# Substitutions in a minibinder for a clostridial PTS IIA subunit

The target, PTS lactose/cellobiose transporter subunit IIA from Clostridium sp.: MESLEMFCVQIISNVGLARSNYIEAINKAREEDFKGAEECIASGKEKFLKGHELHLELFKNEENSNMSISTSVLLMHAEDQLMSAEGFKIIAEELIESYKRINNIEKIIKCES

The starting minibinder, 92 residues long: NDAAVSMVLEEIRDAVRTVARVMKELGGDDLEEAAEEAEEFLDRALEVTREVFADNGIDVDEDEELFAEARAQAKREIREIAAEAADDDDDD

The two are predicted to dock like this:
């Protein structure tokens, strides 16, 4: 019960760090630091995996016969944060590719001028 | 870094507000006890969050003001929730 709540807090905290890394990857790609952007993606994936493993472990090791309503709502909140972080990863990966394409076009234009 | 810490702490405050509203709705007329339980949850949640940051190499000692600000704001929010007029959406 209380340990379940703290598992949910651990999930929220870990996936929050993942989301922060995905946002930082976008910032680095905008600055044309594509290697740094990919490193942030990798770091974010590692933190997301930790949150996902905690989520899976919660269901493996916990009997769910008497979960309180407050714990159930907190778990739903933690699951929302998992989905949000995965969404940010997808967006960050697409933006990195977009910035790479823009950078390549700018280089071609400069060479032709 | 401060931006990552601030963002995670904002998410923790969201979770705390959610728990506080549930505790108030289920607590009946004992609003003080519900608020106290939410404050206990807040302090335990912040402690766990510090541990997660430390496990990820984030030096939380450099961000103690952010933690103190998040705690103070969350405590105010818990008390605001407790002081809100009784839910009047029963008539919908």

The site is largely helical. It includes the target's hydrophobic Met6, Val9, Ile12, Leu17, Ile69, Val73 and Leu74, along with its polar or charged Ser13, Arg19, Lys47, His77 and Gln81. The binder lays its first two helices across this surface.

All effects on binding described here, and the structures behind them, are computed rather than measured. Each variant is made from the best design so far and compared with it.

## Isoleucine at 53, glutamate at 56

How do isoleucine in place of Phe53 and glutamate in place of Asn56 affect recognition of the target?

Predicted recognition suffers. On helix 2, Glu56 adds a salt bridge to target Lys47, but binder residues 53 and 58 both lose hold of target Leu17. The new charge pair may not repay the lost hydrophobic packing.

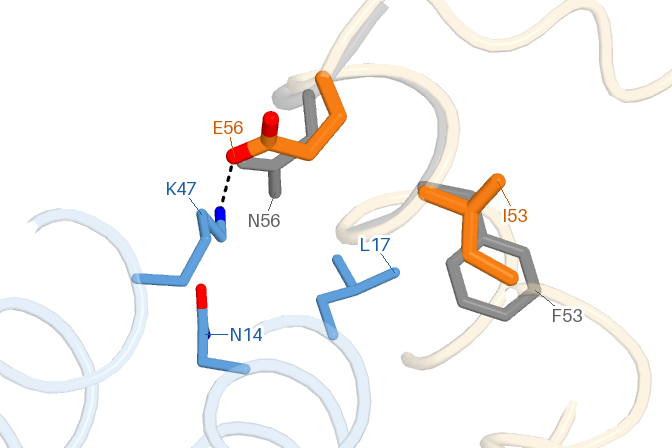
Isoleucine in place of Phe53 and glutamate in place of Asn56, with old side chains gray, new ones orange, and target Asn14, Leu17 and Lys47 blue. In every panel, a dashed line is a polar contact in that particular model; the discussion ignores those that don't recur across predictions.

## Glutamine at 4, leucine at 48

What impact do glutamine in place of Ala4 and leucine in place of Val48 have on binding strength?

Predicted strength falls sharply. Gln4 on helix 1 rests against target Leu17 and Ser20, which alanine only grazes. Leu48 on helix 2 keeps target Met6 and Val9 but loses Gln10. Neither substitution can be blamed alone.

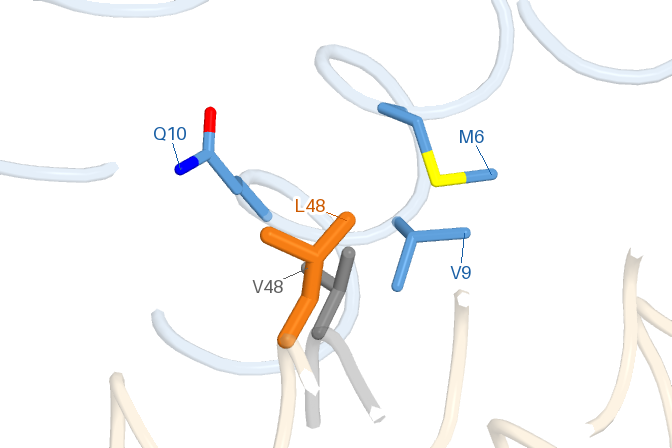
Leucine in place of Val48, with target Met6, Val9 and Gln10.

## Serine at 14, leucine at 45

How would binding shift with serine in place of Asp14 and leucine in place of Ala45?

It is predicted to weaken greatly. Ser14 on helix 1 nearly loses target His77, while Leu45 on helix 2 reaches target Leu74 as well as Val9. Binder Val19, Val22 and Phe41 each give up some contact, suggesting that leucine crowds its neighbours.

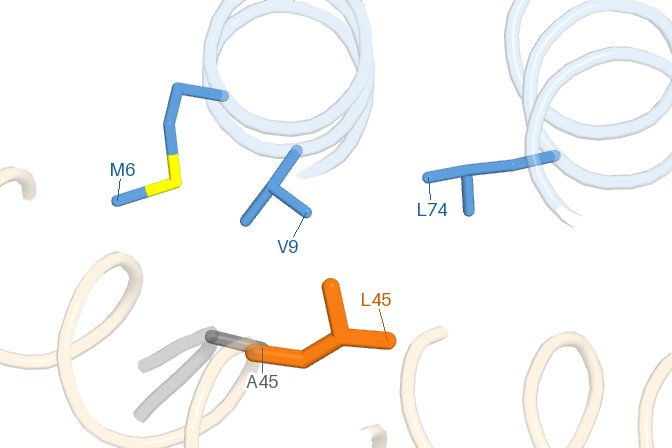
Leucine in place of Ala45, with target Met6, Val9 and Leu74.

## Isoleucine at 31

What does isoleucine in place of Leu31 do to recognition?

Modelled recognition looks essentially the same. Neither side chain at this helix 2 position consistently meets the target, which probably explains the tolerance. The substitution is not kept.

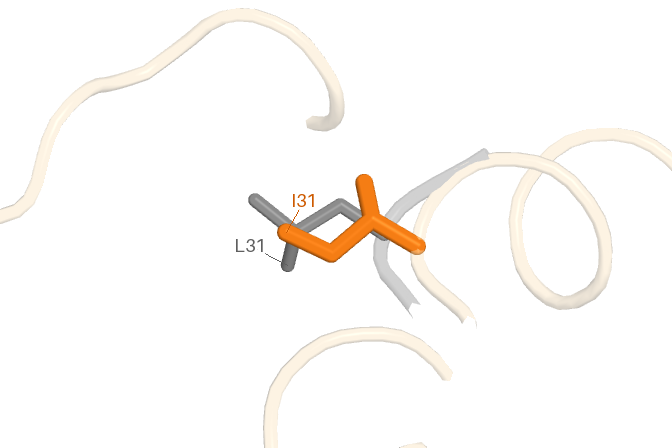
Isoleucine in place of Leu31, with no target residue near enough to draw.

## Glutamine at 4, lysine at 45

Can you identify the impact of glutamine in place of Ala4 and lysine in place of Ala45?

Computed binding strength drops steeply, and the binder can no longer be placed reliably. Ala45 sits against target Val9, where a long, charged side chain plausibly fits badly, but Gln4 may also contribute.

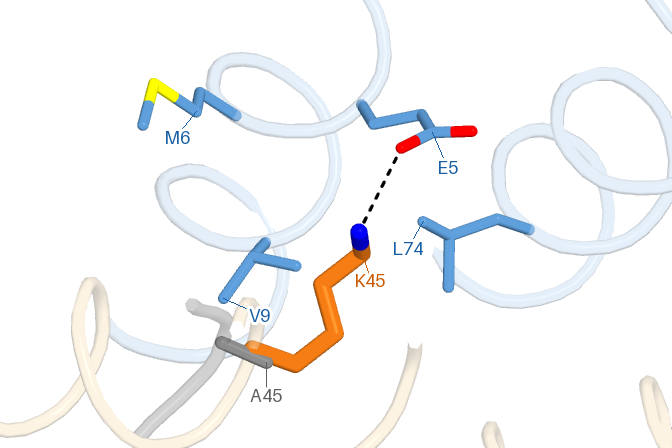
Lysine in place of Ala45, with target Glu5, Met6, Val9 and Leu74.

## Valine at 12

How would binding shift if the binder took on valine in place of Ile12?

It is expected to weaken. The binder's Ile12, on helix 1, nestles against the target's Ile12. Valine, one carbon smaller, loses that contact and only brushes target Ser13, so hydrophobic reach seems to matter.

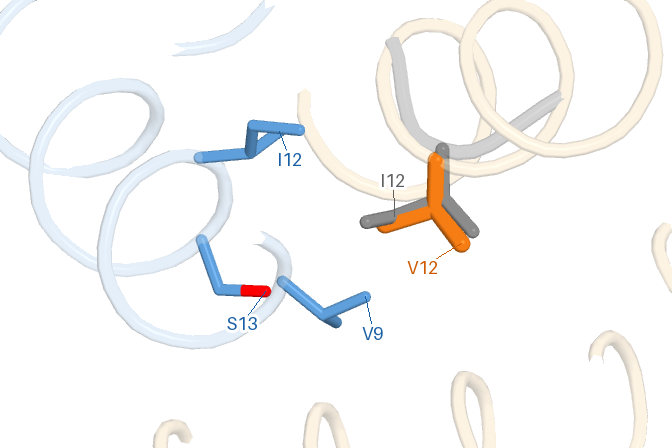
Valine in place of binder Ile12, with target Val9, Ile12 and Ser13.

## Tyrosine at 52, leucine at 53

How is recognition affected by tyrosine in place of Val52 and leucine in place of Phe53?

Predicted recognition suffers badly, and no dependable bound arrangement emerges. Val52 normally fits against target Gln10, Ser13 and Asn14, and Phe53 against target Leu17. Tyrosine may be too bulky, or the phenyl ring may be missed.

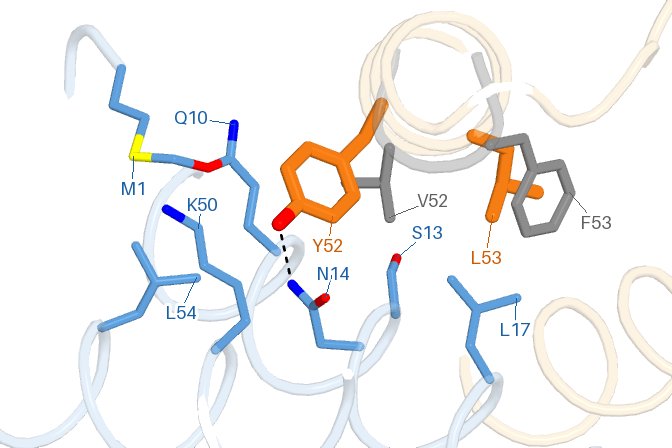
Tyrosine in place of Val52 and leucine in place of Phe53, with target residues including Gln10, Ser13, Asn14 and Leu17.

## Alanine at 7

What is the impact of alanine in place of Met7 on binding strength?

Predicted strength is about the same. Methionine on helix 1 lies along target Arg19 and Ser20, whereas alanine just skims Ser20. That packing appears dispensable, though Met7 is retained.

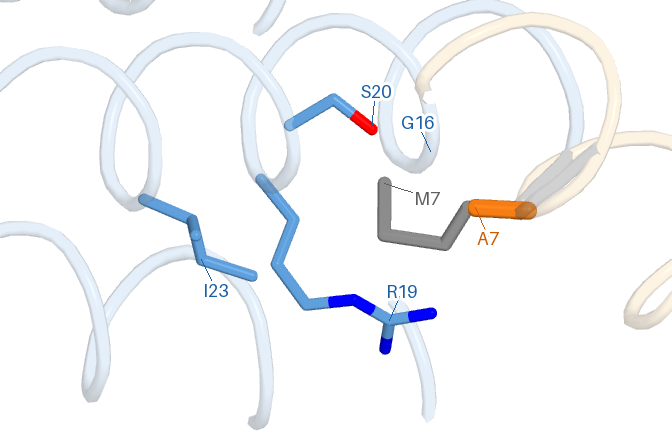
Alanine in place of Met7, with target Gly16, Arg19, Ser20 and Ile23.

## Glutamine at 8, glutamate at 49

How would binding respond to glutamine in place of Val8 and glutamate in place of Thr49?

It is predicted to weaken markedly. Gln8 adds hydrogen bonds to the backbone of target Ser13 and Leu17, and Glu49, like threonine, bonds to Ser13. However, binder Glu11, Ile12 and Val52 lose packing, so the longer polar side chains may disturb a close fit.

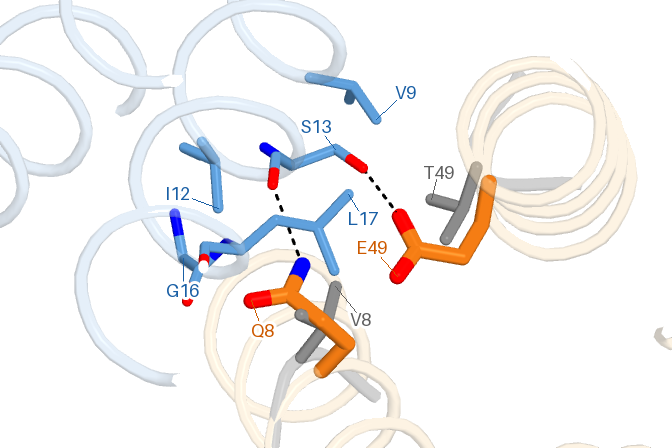
Glutamine in place of Val8 and glutamate in place of Thr49, with target Val9, Ile12, Ser13, Gly16 and Leu17.

## Aspartate at 11

What effect does aspartate in place of Glu11 have on recognition?

Predicted recognition improves, and this becomes the best design so far. The shorter acid on helix 1 keeps the salt bridge to target Arg19, while giving up packing against it and a hydrogen bond to target Gln81. Lost contacts do not explain a gain, but a less flexible side chain may cost less to hold in position.

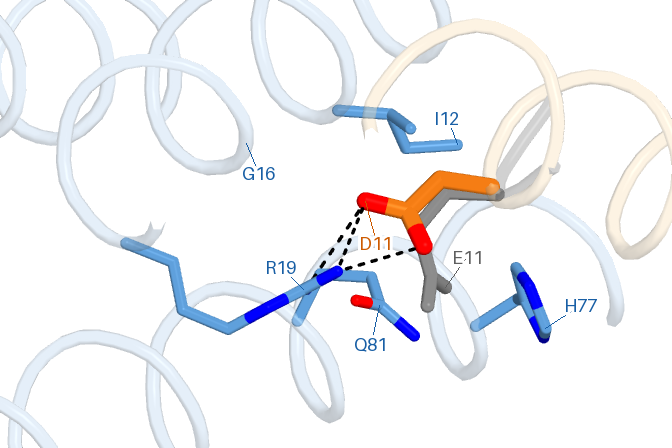
Aspartate in place of Glu11, with target residues including Arg19, His77 and Gln81.

## Tyrosine at 11

Can you identify the impact of tyrosine in place of Asp11?

Computed binding strength decreases greatly. Tyrosine trades the salt bridge for a hydrogen bond to target Arg19 and presses against target Ile12, Gly16, Arg19 and Gln81. The two chains' Ile12 residues lose contact, perhaps because the rigid ring intrudes.

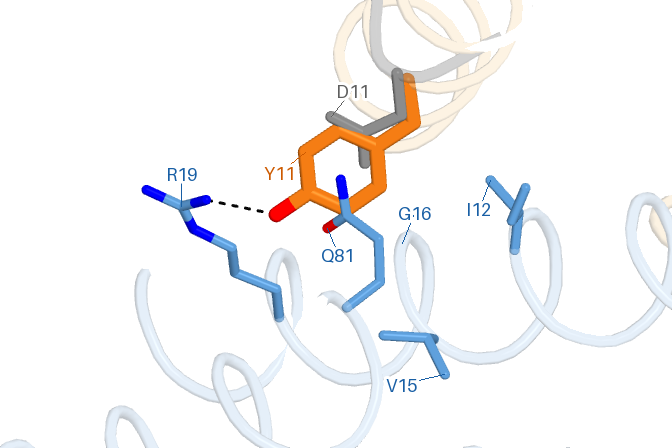
Tyrosine in place of Asp11, with target Ile12, Val15, Gly16, Arg19 and Gln81.

## Isoleucine at 8

How would binding shift with isoleucine in place of Val8?

It is expected to weaken. Isoleucine keeps target Gly16 and Leu17 but loses Ser13, and binder Arg44 loses its salt bridge to target Glu5. Glycine lets helices approach closely, so even one extra carbon may nudge the binder out of position.

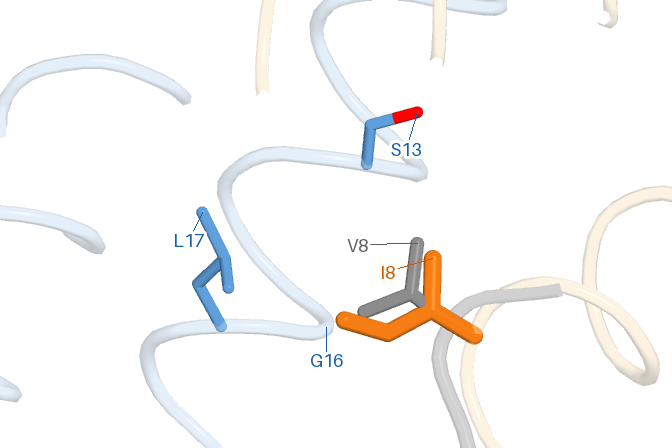
Isoleucine in place of Val8, with target Ser13, Gly16 and Leu17.

## Tryptophan at 53

How does tryptophan in place of Phe53 affect recognition?

Modelled recognition suffers severely. Either ring rests on target Leu17, and binder Met7 loses contact with target Arg19. These modest changes do not explain so large a decline.

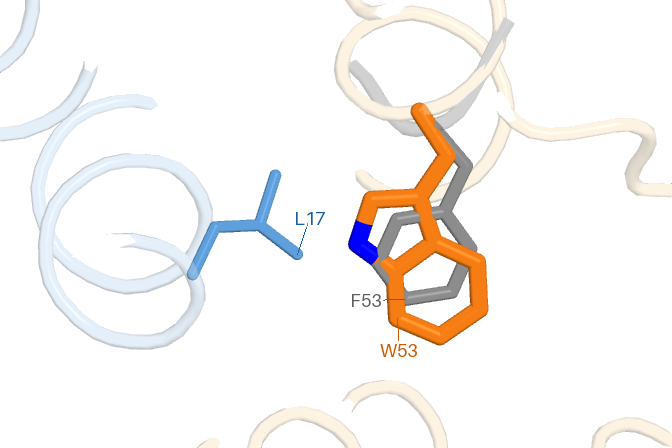
Tryptophan in place of Phe53, with target Leu17.

## Glutamate at 14, leucine at 45

What impact do glutamate in place of Asp14 and leucine in place of Ala45 have?

Predicted binding strength falls sharply. Glu14 meets target His77 more fully and Leu45 again reaches target Leu74, but binder Phe41 loses target Val9 and binder Val48 loses target Gln10. Crowding at 45 would fit all the variants that enlarge it, though each carries a second substitution.

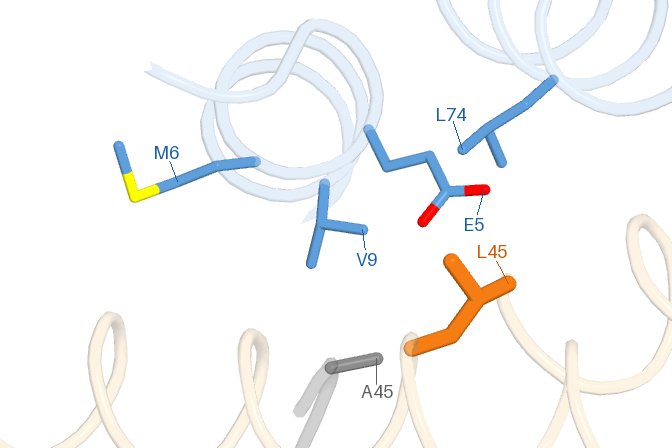
Leucine in place of Ala45, with target Glu5, Met6, Val9 and Leu74.

## Asparagine at 11

How would binding change with asparagine in place of Asp11?

It is predicted to weaken. Similar in size but neutral, asparagine hydrogen-bonds to target Gln81 and cannot form the salt bridge to target Arg19. A side chain this short apparently benefits from the charge.

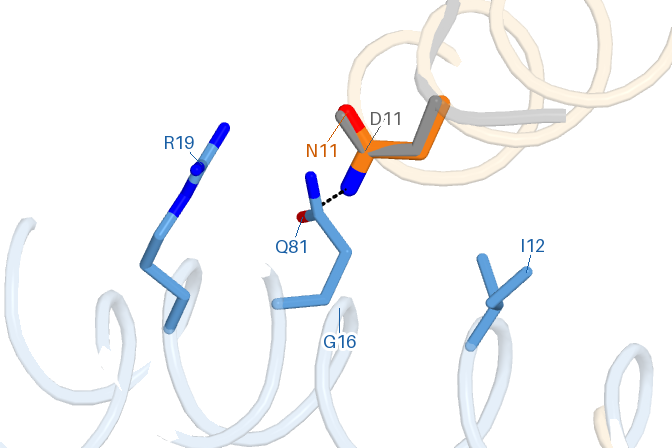
Asparagine in place of Asp11, with target Ile12, Gly16, Arg19 and Gln81.

## Tyrosine at 56

What does tyrosine in place of Asn56 do to recognition?

Predicted recognition looks much the same. Tyrosine keeps target Leu17 and Lys47, adding packing and a hydrogen bond with target Asn14. The end of helix 2 seems to have room for a ring without rewarding it, and Asn56 stays.

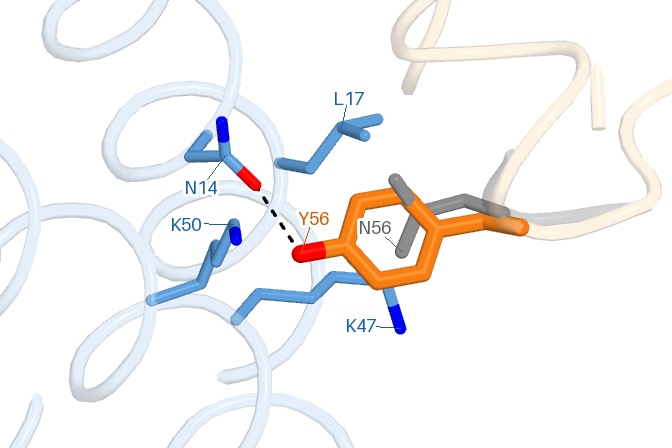
Tyrosine in place of Asn56, with target Asn14, Leu17, Lys47 and Lys50.

## Methionine at 11

What is the impact of methionine in place of Asp11 on binding strength?

Computed strength is essentially unaffected. The salt bridge disappears, but methionine settles against target Ile12, Val15, Gly16 and Gln81. Flexible hydrophobic packing may compensate where tyrosine's rigid ring cannot. Asp11 is retained.

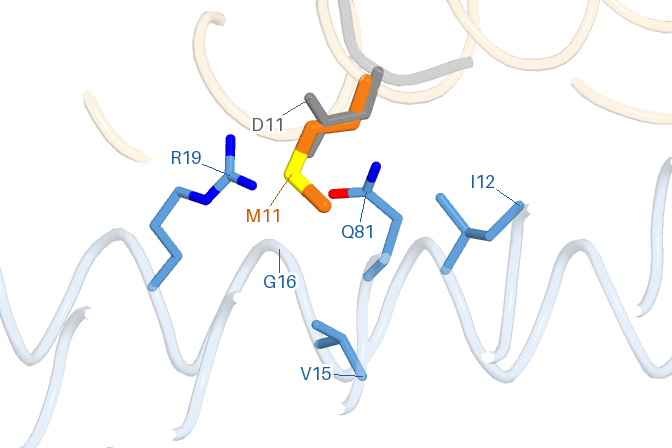
Methionine in place of Asp11, with target Ile12, Val15, Gly16, Arg19 and Gln81.

## Aspartate at 18, leucine at 41

How would binding shift with aspartate in place of Thr18 and leucine in place of Phe41?

It is predicted to strengthen, and both substitutions join Asp11 in the best design so far. On helix 1, threonine only grazes target Val73 and His77, whereas aspartate lies against His77 and hydrogen-bonds to it. On helix 2, leucine keeps target Leu74 and exchanges Met6 and Val9 for Glu5. Binder Val19 also gains target Ser70 and Val73. The benefit could come from the new bond, the reduced bulk at 41, or both.

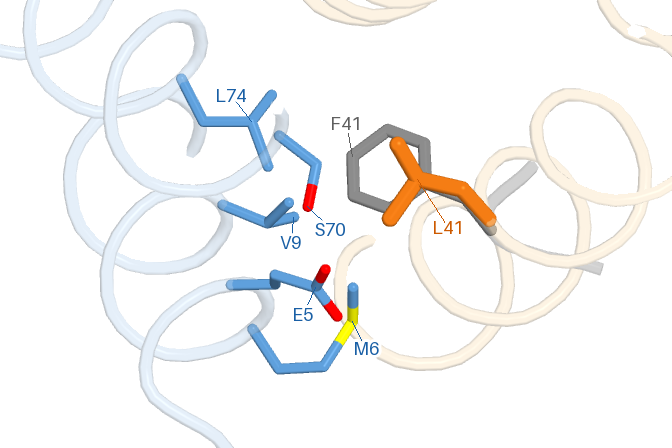
Leucine in place of Phe41, with target Glu5, Met6, Val9, Ser70 and Leu74.

## Valine at 58

How does valine in place of Ile58 affect recognition?

Modelled recognition is about the same. Shortening this loop residue leaves it scarcely reaching target Leu17, suggesting that the contact is peripheral. Ile58 stays.

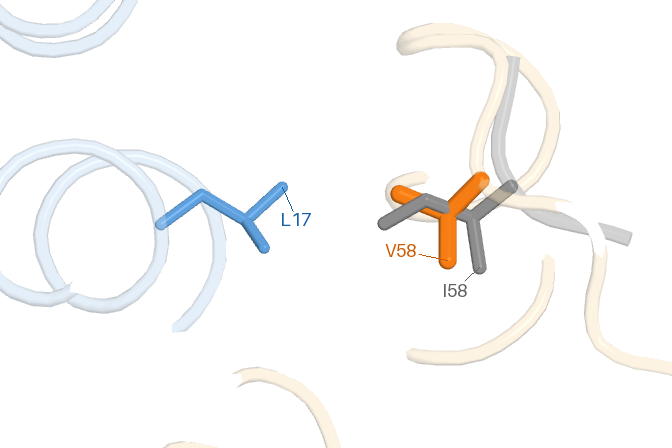
Valine in place of Ile58, with target Leu17.

## What this target wants from a binder

The best design overall: NDAAVSMVLEDIRDAVRDVARVMKELGGDDLEEAAEEAEELLDRALEVTREVFADNGIDVDEDEELFAEARAQAKREIREIAAEAADDDDDD

It carries aspartate in place of Glu11, aspartate in place of Thr18 and leucine in place of Phe41. Its interface is modelled with confidence, and its predicted binding is far better than the starting design's.

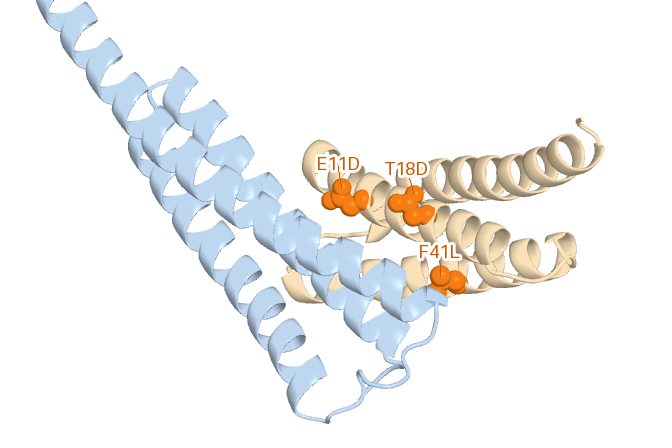
The whole final complex, with the target pale blue, the binder pale orange, and binder Asp11, Asp18 and Leu41 as orange spheres.

The predictions favor two closely fitted helices. On helix 1, they favor compact Val8 against target Gly16, Ile12 reaching target Ile12, and a short acid at 11 facing target Arg19, with methionine a comparable alternative. Asp18 beside target His77 and Leu41 beside target Leu74 are favored as a pair.

On helix 2, they favor phenylalanine at 53 against target Leu17. They also support keeping the small Ala45, Val48, Thr49 and Val52 along target Val9, Gln10 and Ser13, although that evidence comes from paired substitutions. Binder positions 7, 31, 56 and 58 each tolerate a change.

The predictions argue against extra bulk at binder positions 8 and 53, and probably 45, against shortening Ile12, and against tyrosine or asparagine at 11. A new contact is not enough to improve a design, and may come at the expense of the packing around it.